Interviewer: The target is a Tse2 ADP-ribosyltransferase toxin domain-containing protein from Polyangiaceae.

Target sequence: MSASSPKMYRAMIPQPSSTSTPLIPAVGTDGNKLGVRVPPHPRADVHPDSSGNVGPIGEGLSVAPSLRKLPQVLVPERLRDKRPGARGSNTLQVFCLGEGAFVRAPVGDSLELFPTSSSHGVIQPIRTTPVEEYQQHLAATQTLWTVDET

Starting antibody Fv, numbered sequentially along VH and VL: VH: QVQLQESGPGLVKPSETLSLTCTVSGGSDDNFPTADGWIRQPPGKGLEWIGSIFPGERTFYNPSLKSRVTISVDTSKNQFSLKMNSMTAADTAVYYCARASRRYDGDDFYTPYYYFAYWGQGTLVTVSS VL: QSALTQPPSVSGAPGQRVAISCTGSSANLGGAYYIHWYQQLPRTAPKLLIYGNSKRASGVPDRFSGSQSGTSASLVITGLQPEDEADYFCQSYVLSTREFVFGTGTKVTVL

In silico complex, binder last:
């Protein structure tokens, strides 16, 4: 199986794990979890249309191409040697998914990376999709994320 | 760099449909698709957003105009178009096409904002019998 | 769609400071509030001046500055020059509806 997904970074709270399980991101709709905020949240990441659908318009789950491209407020303070000025909560972990170039490309069958700048992109649905289904597709990537704080 | 040019008739009869096309040429180092839009300005007045088309051909319109506006894209020609039905004298204006840029602020990584970074020269459309 | 509110006009002598306000309603903002500014010289298309409340577009002199507090934003021109005589528009983006909202416009006159 090729690692065709783009390499993407996001600071997220880890799910509480058993003693032998690698850390994985907590699923949820807070801004520091694996999922998107929706209305009525004042800073919603996506806004469903009148039929309850989202994407693909360049809005979705925010990611960066590298740890150094994450905002200083999101990188744990303990990582200042790798991200100068890091001042984020030490409860966060920097998760990574994929190995490919940071370009528009599939993330599994239902999602894609959509770069919005040289330092930011979103994981969005590849087609107009019910918002609940989109949340489920994001959550299904949970075990594909690994901690990469190098 | 990115250049936009409006084309279409400068005169439209009342009750008829306006049809304008915007041709996009040039490129930039940051080739990140965003939204393209139409904005109009009646003589001596302010700017009014008509509508925009986003990636995936998703369209959004000014609520006051939505019932008579259609925006579409032809990617093979690098063009997007405006159709506006039922034109009246109140629709006489300079019509601009524009391309938005999208940013996620450095300290607010998750909240996008959009602004029109590139504008066409504008084309005057007069509605007269 | 309701416009953002700007004063119709402001004026100043060369070298002076002028400020232009831009005020949204709570209905137009939905949370985060980012204001962009455009300069429109006579008989020309609008040109981006300030984006993201305070960032200057390429080539814009540092005598132009922007700021935002609450539901209000301000464009300040210091060291006013004759070529600054133009119309100025603010613009917001309503994330919940994907609407682009322009301000009513302000004519700057250099005396």

Designer: Every structure and effect here is a computed prediction, with no experiment to confirm it.

Interviewer: The first step changes VH Asp108 to Tyr and VH Tyr114 to His, both in CDR-H3. Does that strengthen the binder's hold?

Designer: No, predicted binding gets much weaker. Asp108 forms a salt bridge with target Arg43, Tyr114 grazes target Glu59, and the variant cannot be placed reliably. Losing the charge pair may hurt, but the two mutations can't be separated.

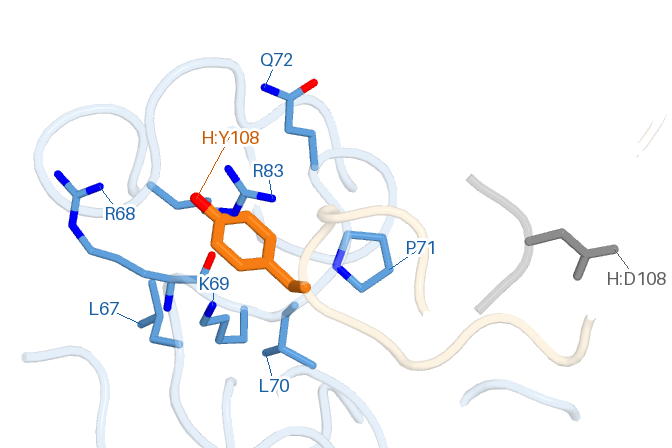
VH Asp108 to Tyr, overlaid on the earlier pose near target Lys69, Leu70 and Pro71, with the old side chain gray, the new one orange and target residues blue. Throughout, dashed lines are the polar contacts of just the one model drawn; the discussion ignores those that don't recur across predictions.

Interviewer: Compare VH Tyr104 to Phe, in the same loop, with the running best. Which binds more tightly?

Designer: The running best, by a wide predicted margin. Tyr104 rests against target Thr116 and His120 and hydrogen bonds to the backbone of target Gly58. Phe lacks only the hydroxyl, yet no dependable pose emerges, suggesting that this group helps seat the loop.

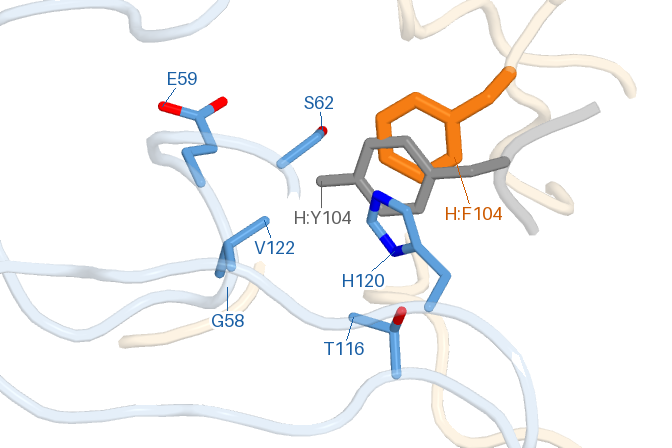
VH Tyr104 to Phe beside target Gly58, Thr116 and His120.

Interviewer: How does VH Arg58 to Ser, in CDR-H2, affect affinity?

Designer: Predicted affinity increases, making this the running best. Arg58 pairs with target Asp49 and lies against target Ile57, whereas Ser makes no lasting contact. VH Thr111 now meets target Arg43, but the contacts don't fully explain the gain. That salt bridge appears dispensable.

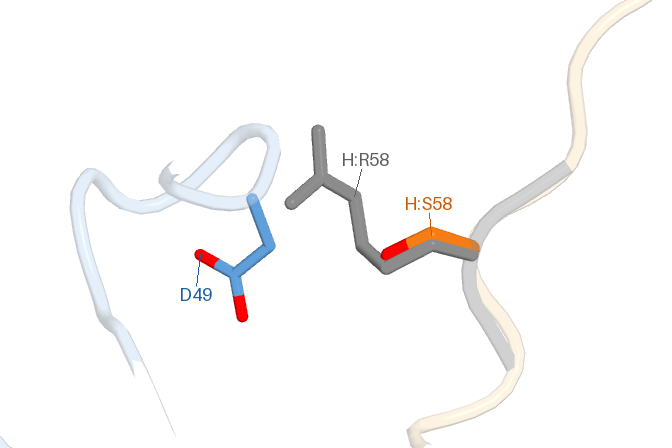
VH Arg58 to Ser near target Asp49, with the designs superimposed.

Interviewer: Does VH Pro112 to Arg, in CDR-H3, tighten binding?

Designer: No, modelled binding weakens sharply. Pro112 has no consistent target contact, and Arg only brushes target Ala44 and Asp45. The binder shifts, and although VH Arg102 gains a salt bridge with target Glu59, VH Phe109 loses target Ala64 and its backbone hydrogen bond to target His120. Proline's rigid ring may be shaping the loop.

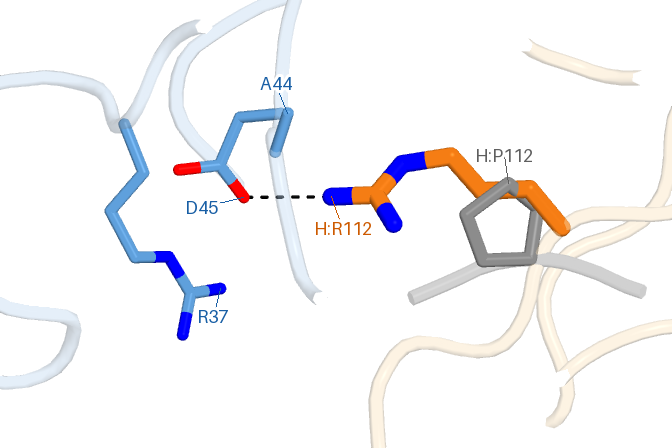
VH Pro112 to Arg near target Arg37, Ala44 and Asp45.

Interviewer: Which holds more tightly, the running best or VL Leu95 to Ser, in CDR-L3?

Designer: Neither; they look equivalent in the prediction, so Leu stays. Leu lies against target Arg43 and His47. Ser keeps the backbone hydrogen bond to His47 and adds one from its side chain, perhaps offsetting the packing lost here and between VH Thr111 and Arg43.

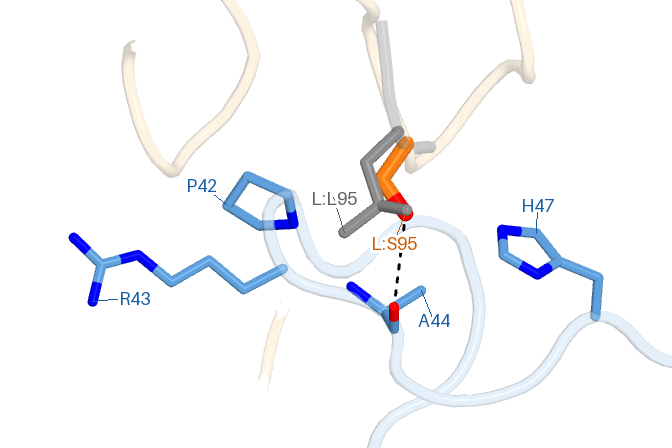
VL Leu95 to Ser beside target Arg43 and His47.

Interviewer: What do VH Phe109 to Trp and VH Pro112 to Arg together do to affinity?

Designer: Predicted affinity falls steeply. Phe109, in CDR-H3, nestles among target Ser62, Val63, Ala64, Leu70, Pro71, Leu74 and His120, while the variant finds no trustworthy pose. Arg112 is already damaging alone, so this says little about Trp.

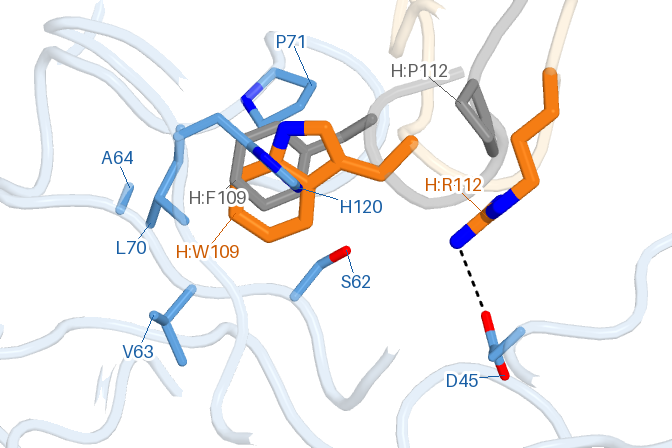
VH Phe109 to Trp and VH Pro112 to Arg, with target Asp45, Ser62, Leu70 and His120.

Interviewer: Does VH Arg102 to Val, also in CDR-H3, improve the grip?

Designer: No, the computed grip is far weaker. Arg102 hydrogen bonds to the backbone of target Gly58, while Val makes no stable contact. The pose moves, and VL Gly31 and Leu95 lose their bonds to target Arg43 and His47, respectively. Arginine's long polar reach may help orient the whole Fv.

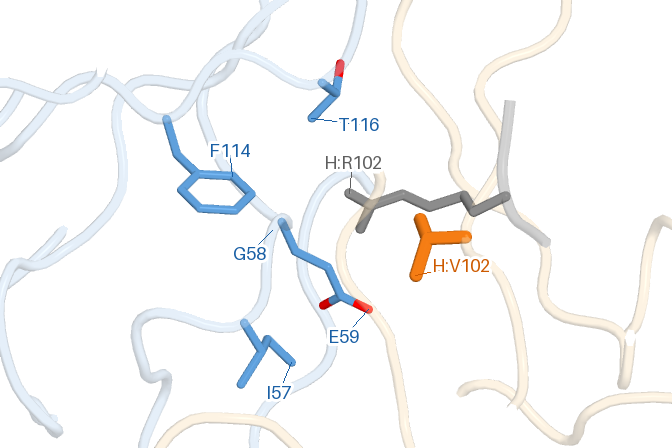
VH Arg102 to Val near target Ile57, Gly58 and Glu59.

Interviewer: Set VH Asp107 to Met, in that loop, against the running best. Which is tighter?

Designer: The running best is predicted to be far tighter. Asp107 only skims target Pro71, Val73 and Arg87, yet the Met variant has no reliable placement. Such faint contacts don't explain it, though the negative charge might suit nearby Arg87.

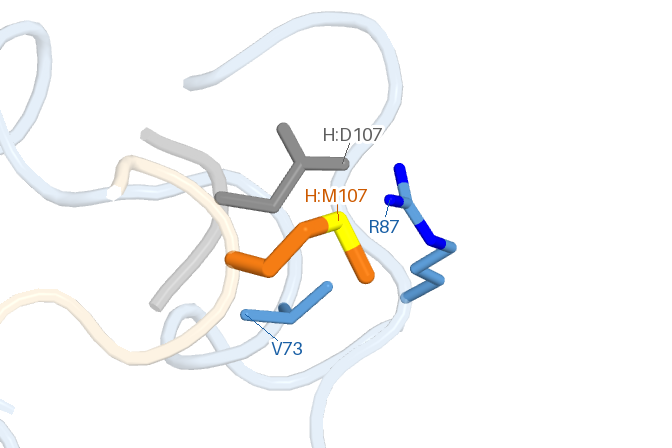
VH Asp107 to Met near target Val73 and Arg87.

Interviewer: How does affinity respond to VH Arg102 to Asn with VH Asp107 to His?

Designer: It drops heavily in the prediction. Asn loses the bond to target Gly58 and just grazes target Thr116, while His brushes target Val73. The binder shifts, pulling VH Phe109 off target Ser62 and Val63. Both positions are sensitive alone, so either mutation could be responsible.

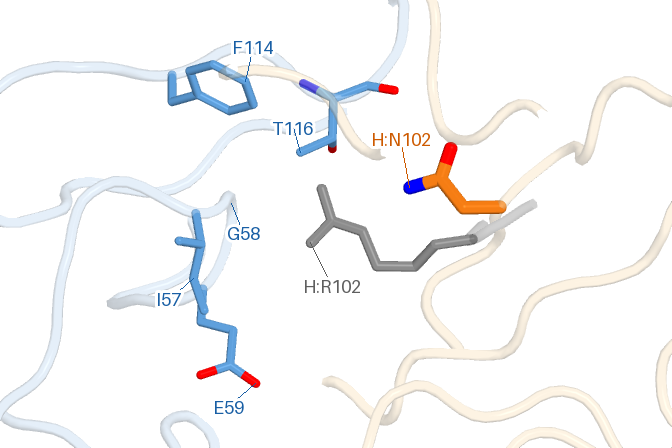
VH Arg102 to Asn near target Gly58 and Thr116.

Interviewer: Do VH Thr111 to Tyr, in CDR-H3, and VL Leu95 to Val strengthen binding?

Designer: No, predicted binding gets weaker. Tyr touches target Arg43 as Thr does, but Val trades target Arg43 and His47 for target Pro42. The pose shifts, with CDR-H1 gaining contacts while VH Tyr104 loses target Thr116 and VH Phe109 loses target Leu70. Neither mutation can be singled out.

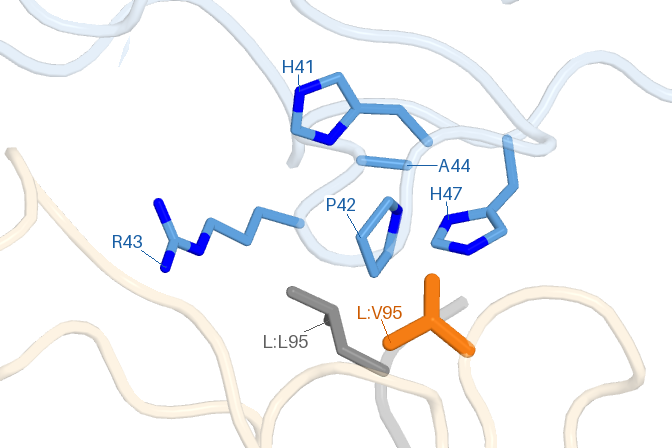
VL Leu95 to Val beside target Pro42, Arg43 and His47.

Interviewer: Take VH Pro55 to Met, in CDR-H2, with VH Phe109 to Gln. Is the variant or the running best tighter?

Designer: The running best, and the modelled gap is large. Met keeps proline's contact with target Ile57 and adds target Phe114. Gln, however, leaves the pocket that Phe fills and makes a backbone hydrogen bond to target Arg37 in a shifted pose. Emptying that largely nonpolar pocket is the likelier cause, though it isn't isolated.

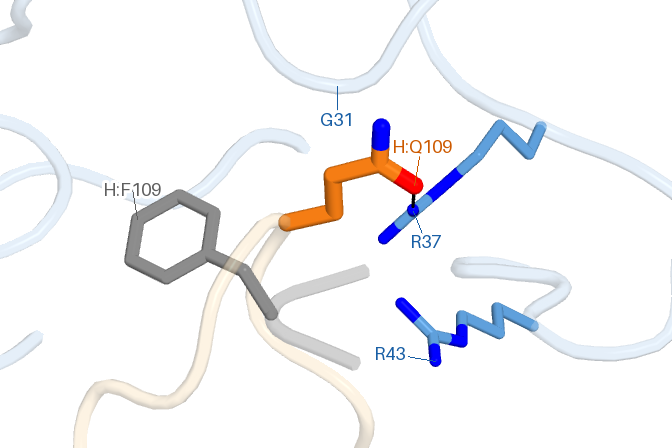
VH Phe109 to Gln near target Gly31, Arg37 and Arg43, with the designs superimposed.

Interviewer: What is the effect of VL Gly31 to Ser, in CDR-L1?

Designer: Predicted affinity decreases. Gly bonds through its backbone to target Arg43. Ser instead bonds to the backbone of target Pro42 and leans against Pro42 and Arg43. These contacts offer no clear reason for the decline.

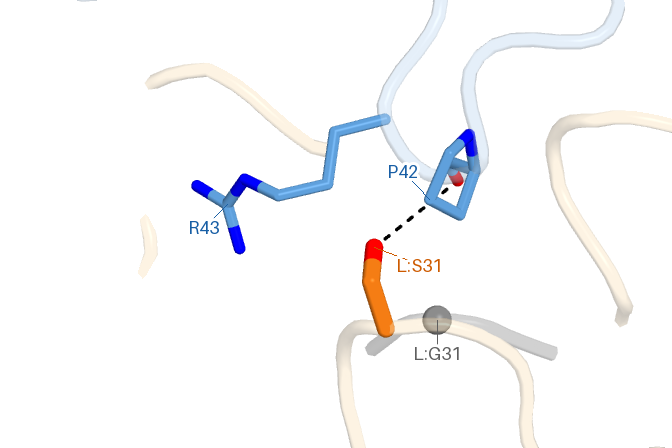
VL Gly31 to Ser beside target Pro42 and Arg43.

Interviewer: Does VH Thr111 to Arg give a stronger hold?

Designer: No, the predicted hold is much weaker. Both side chains touch target Arg43, but Arg brings a like charge close to it. VH Asp108 loses its salt bridge there, and VH Tyr104 loses target Thr116. Repulsion plausibly outweighs the new contacts made by CDR-H1.

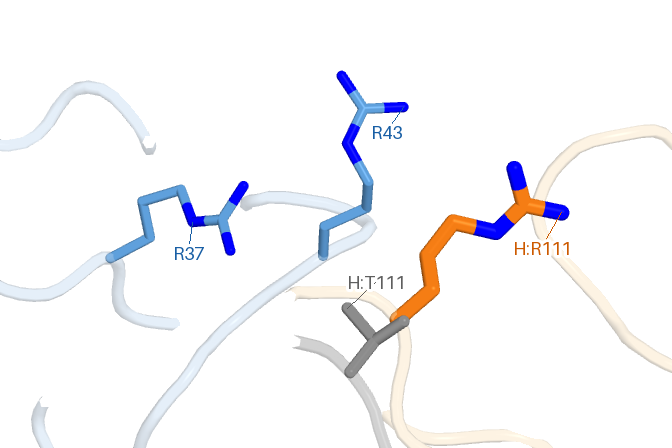
VH Thr111 to Arg near target Arg37 and Arg43.

Interviewer: Compare VH Tyr104 to Ile plus VL Arg98 to Gly, in CDR-L3, with the running best.

Designer: The running best is expected to bind far more tightly. Ile retains target His120 but loses target Thr116. Gly gives up arginine's hydrogen bond to target His47 and salt bridge with target Glu59. The binder moves, and VH Phe109 leaves target Ser62, Val63 and Ala64. This fits a need for Tyr104, though Gly may contribute.

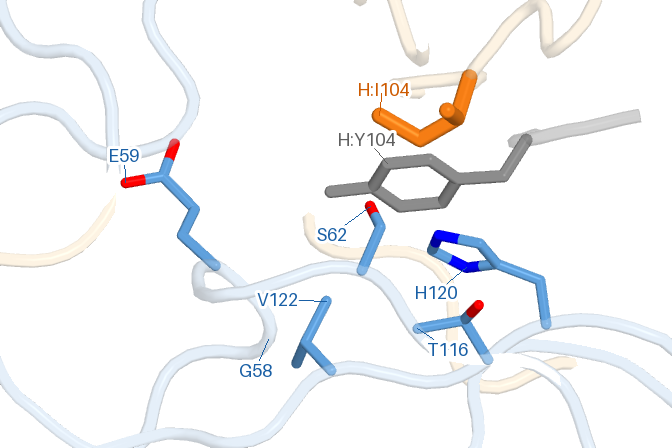
VH Tyr104 to Ile beside target Thr116 and His120.

Interviewer: How do VL Gly31 to Asp and VL Arg98 to His affect affinity?

Designer: Predicted affinity rises, and both carry into the running best. Asp rests against target Pro42, giving up glycine's bond to target Arg43. His only brushes target His47, Ile57 and Glu59, so the salt bridge goes. VH Arg102 also loses its bond to target Gly58, but VH Phe32 gains target Pro115 and Ser117, and VH Phe54 gains Ile57. That packing, or a less positive VL near Arg43, may help; neither mutation earns the credit alone.

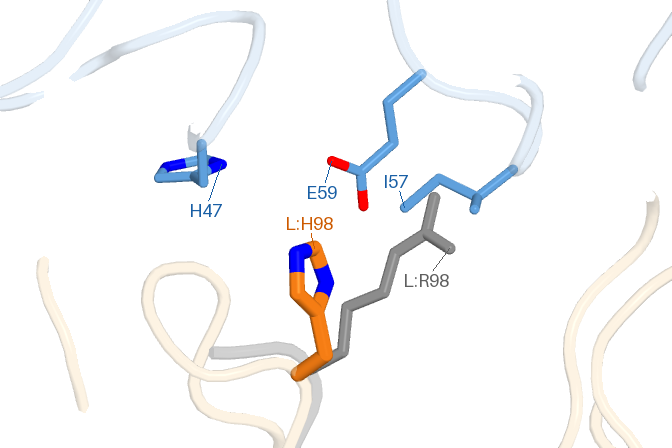
VL Arg98 to His near target His47, Ile57 and Glu59, with the designs superimposed.

Interviewer: Do VH Tyr104 to Asn and VH Phe109 to Asn strengthen the hold?

Designer: No, computed binding is far weaker, and the pose is uncertain. Tyr104 engages target Gly58, Thr116 and His120, and Phe109 fills the neighbouring pocket. Small polar side chains probably cannot replace the surface those rings bury.

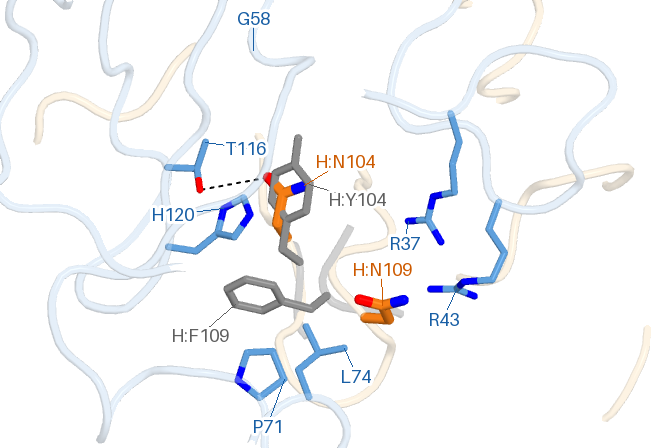
VH Tyr104 to Asn and VH Phe109 to Asn, with target Gly58, Leu74, Thr116 and His120.

Interviewer: Which is tighter, the running best or VH Phe32 to Tyr, in CDR-H1, with VH Phe109 to Trp?

Designer: The variant is predicted to be tighter, so both mutations stay. Tyr keeps the ring against target Pro115, Thr116 and Ser117 and adds a hydrogen bond to the backbone of target Ser118. Trp occupies the same pocket as Phe, keeping the backbone bond to target His120 but not the one to target Ser62. The added hydroxyl or the larger ring could explain the gain. Trp's fit here also points to Arg112 as the problem in their earlier pairing.

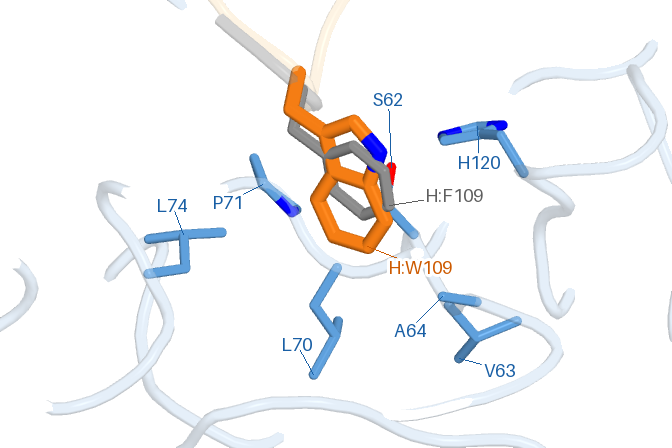
VH Phe109 to Trp among target Ser62, Val63, Ala64, Leu70, Pro71, Leu74 and His120.

Interviewer: Which design is best overall?

Designer: That last one, with VH Tyr32, Ser58 and Trp109 and VL Asp31 and His98. It has a confidently modelled interface and is predicted to bind far better than the start.

Final sequence: VH: QVQLQESGPGLVKPSETLSLTCTVSGGSDDNYPTADGWIRQPPGKGLEWIGSIFPGESTFYNPSLKSRVTISVDTSKNQFSLKMNSMTAADTAVYYCARASRRYDGDDWYTPYYYFAYWGQGTLVTVSS VL: QSALTQPPSVSGAPGQRVAISCTGSSANLGDAYYIHWYQQLPRTAPKLLIYGNSKRASGVPDRFSGSQSGTSASLVITGLQPEDEADYFCQSYVLSTHEFVFGTGTKVTVL

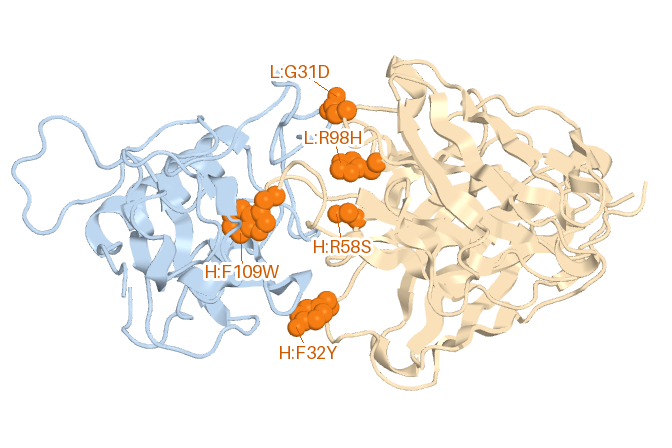
The final complex, with the target pale blue, the binder pale orange and side chains that differ from the start as orange spheres.

Interviewer: What does this target want from a binder?

Designer: The predictions favor an interface carried by CDR-H3. VH position 109 wants a large aromatic in the pocket running from target Ser62 to Leu74 and His120. VH Tyr104 needs its hydroxyl as well as its ring, and VH Tyr110, never varied, lies against target Gly31, Arg37, Ser62 and Leu74. VH Asp108 complements target Arg37 and Arg43, and VH Arg102, Asp107 and Pro112 are best kept.

Around that core, they favor an aromatic at VH position 32 along target Pro115 to Ser118, and nonpolar CDR-H2 contact with target Ile57 and Phe114. VL position 95 accepts Leu or Ser beside target His47, and the salt bridges from VH Arg58 and VL Arg98 are expendable. Avoid positive charge beside target Arg43, smaller polar replacements for the central rings, and mutations that gain peripheral contacts while unseating CDR-H3.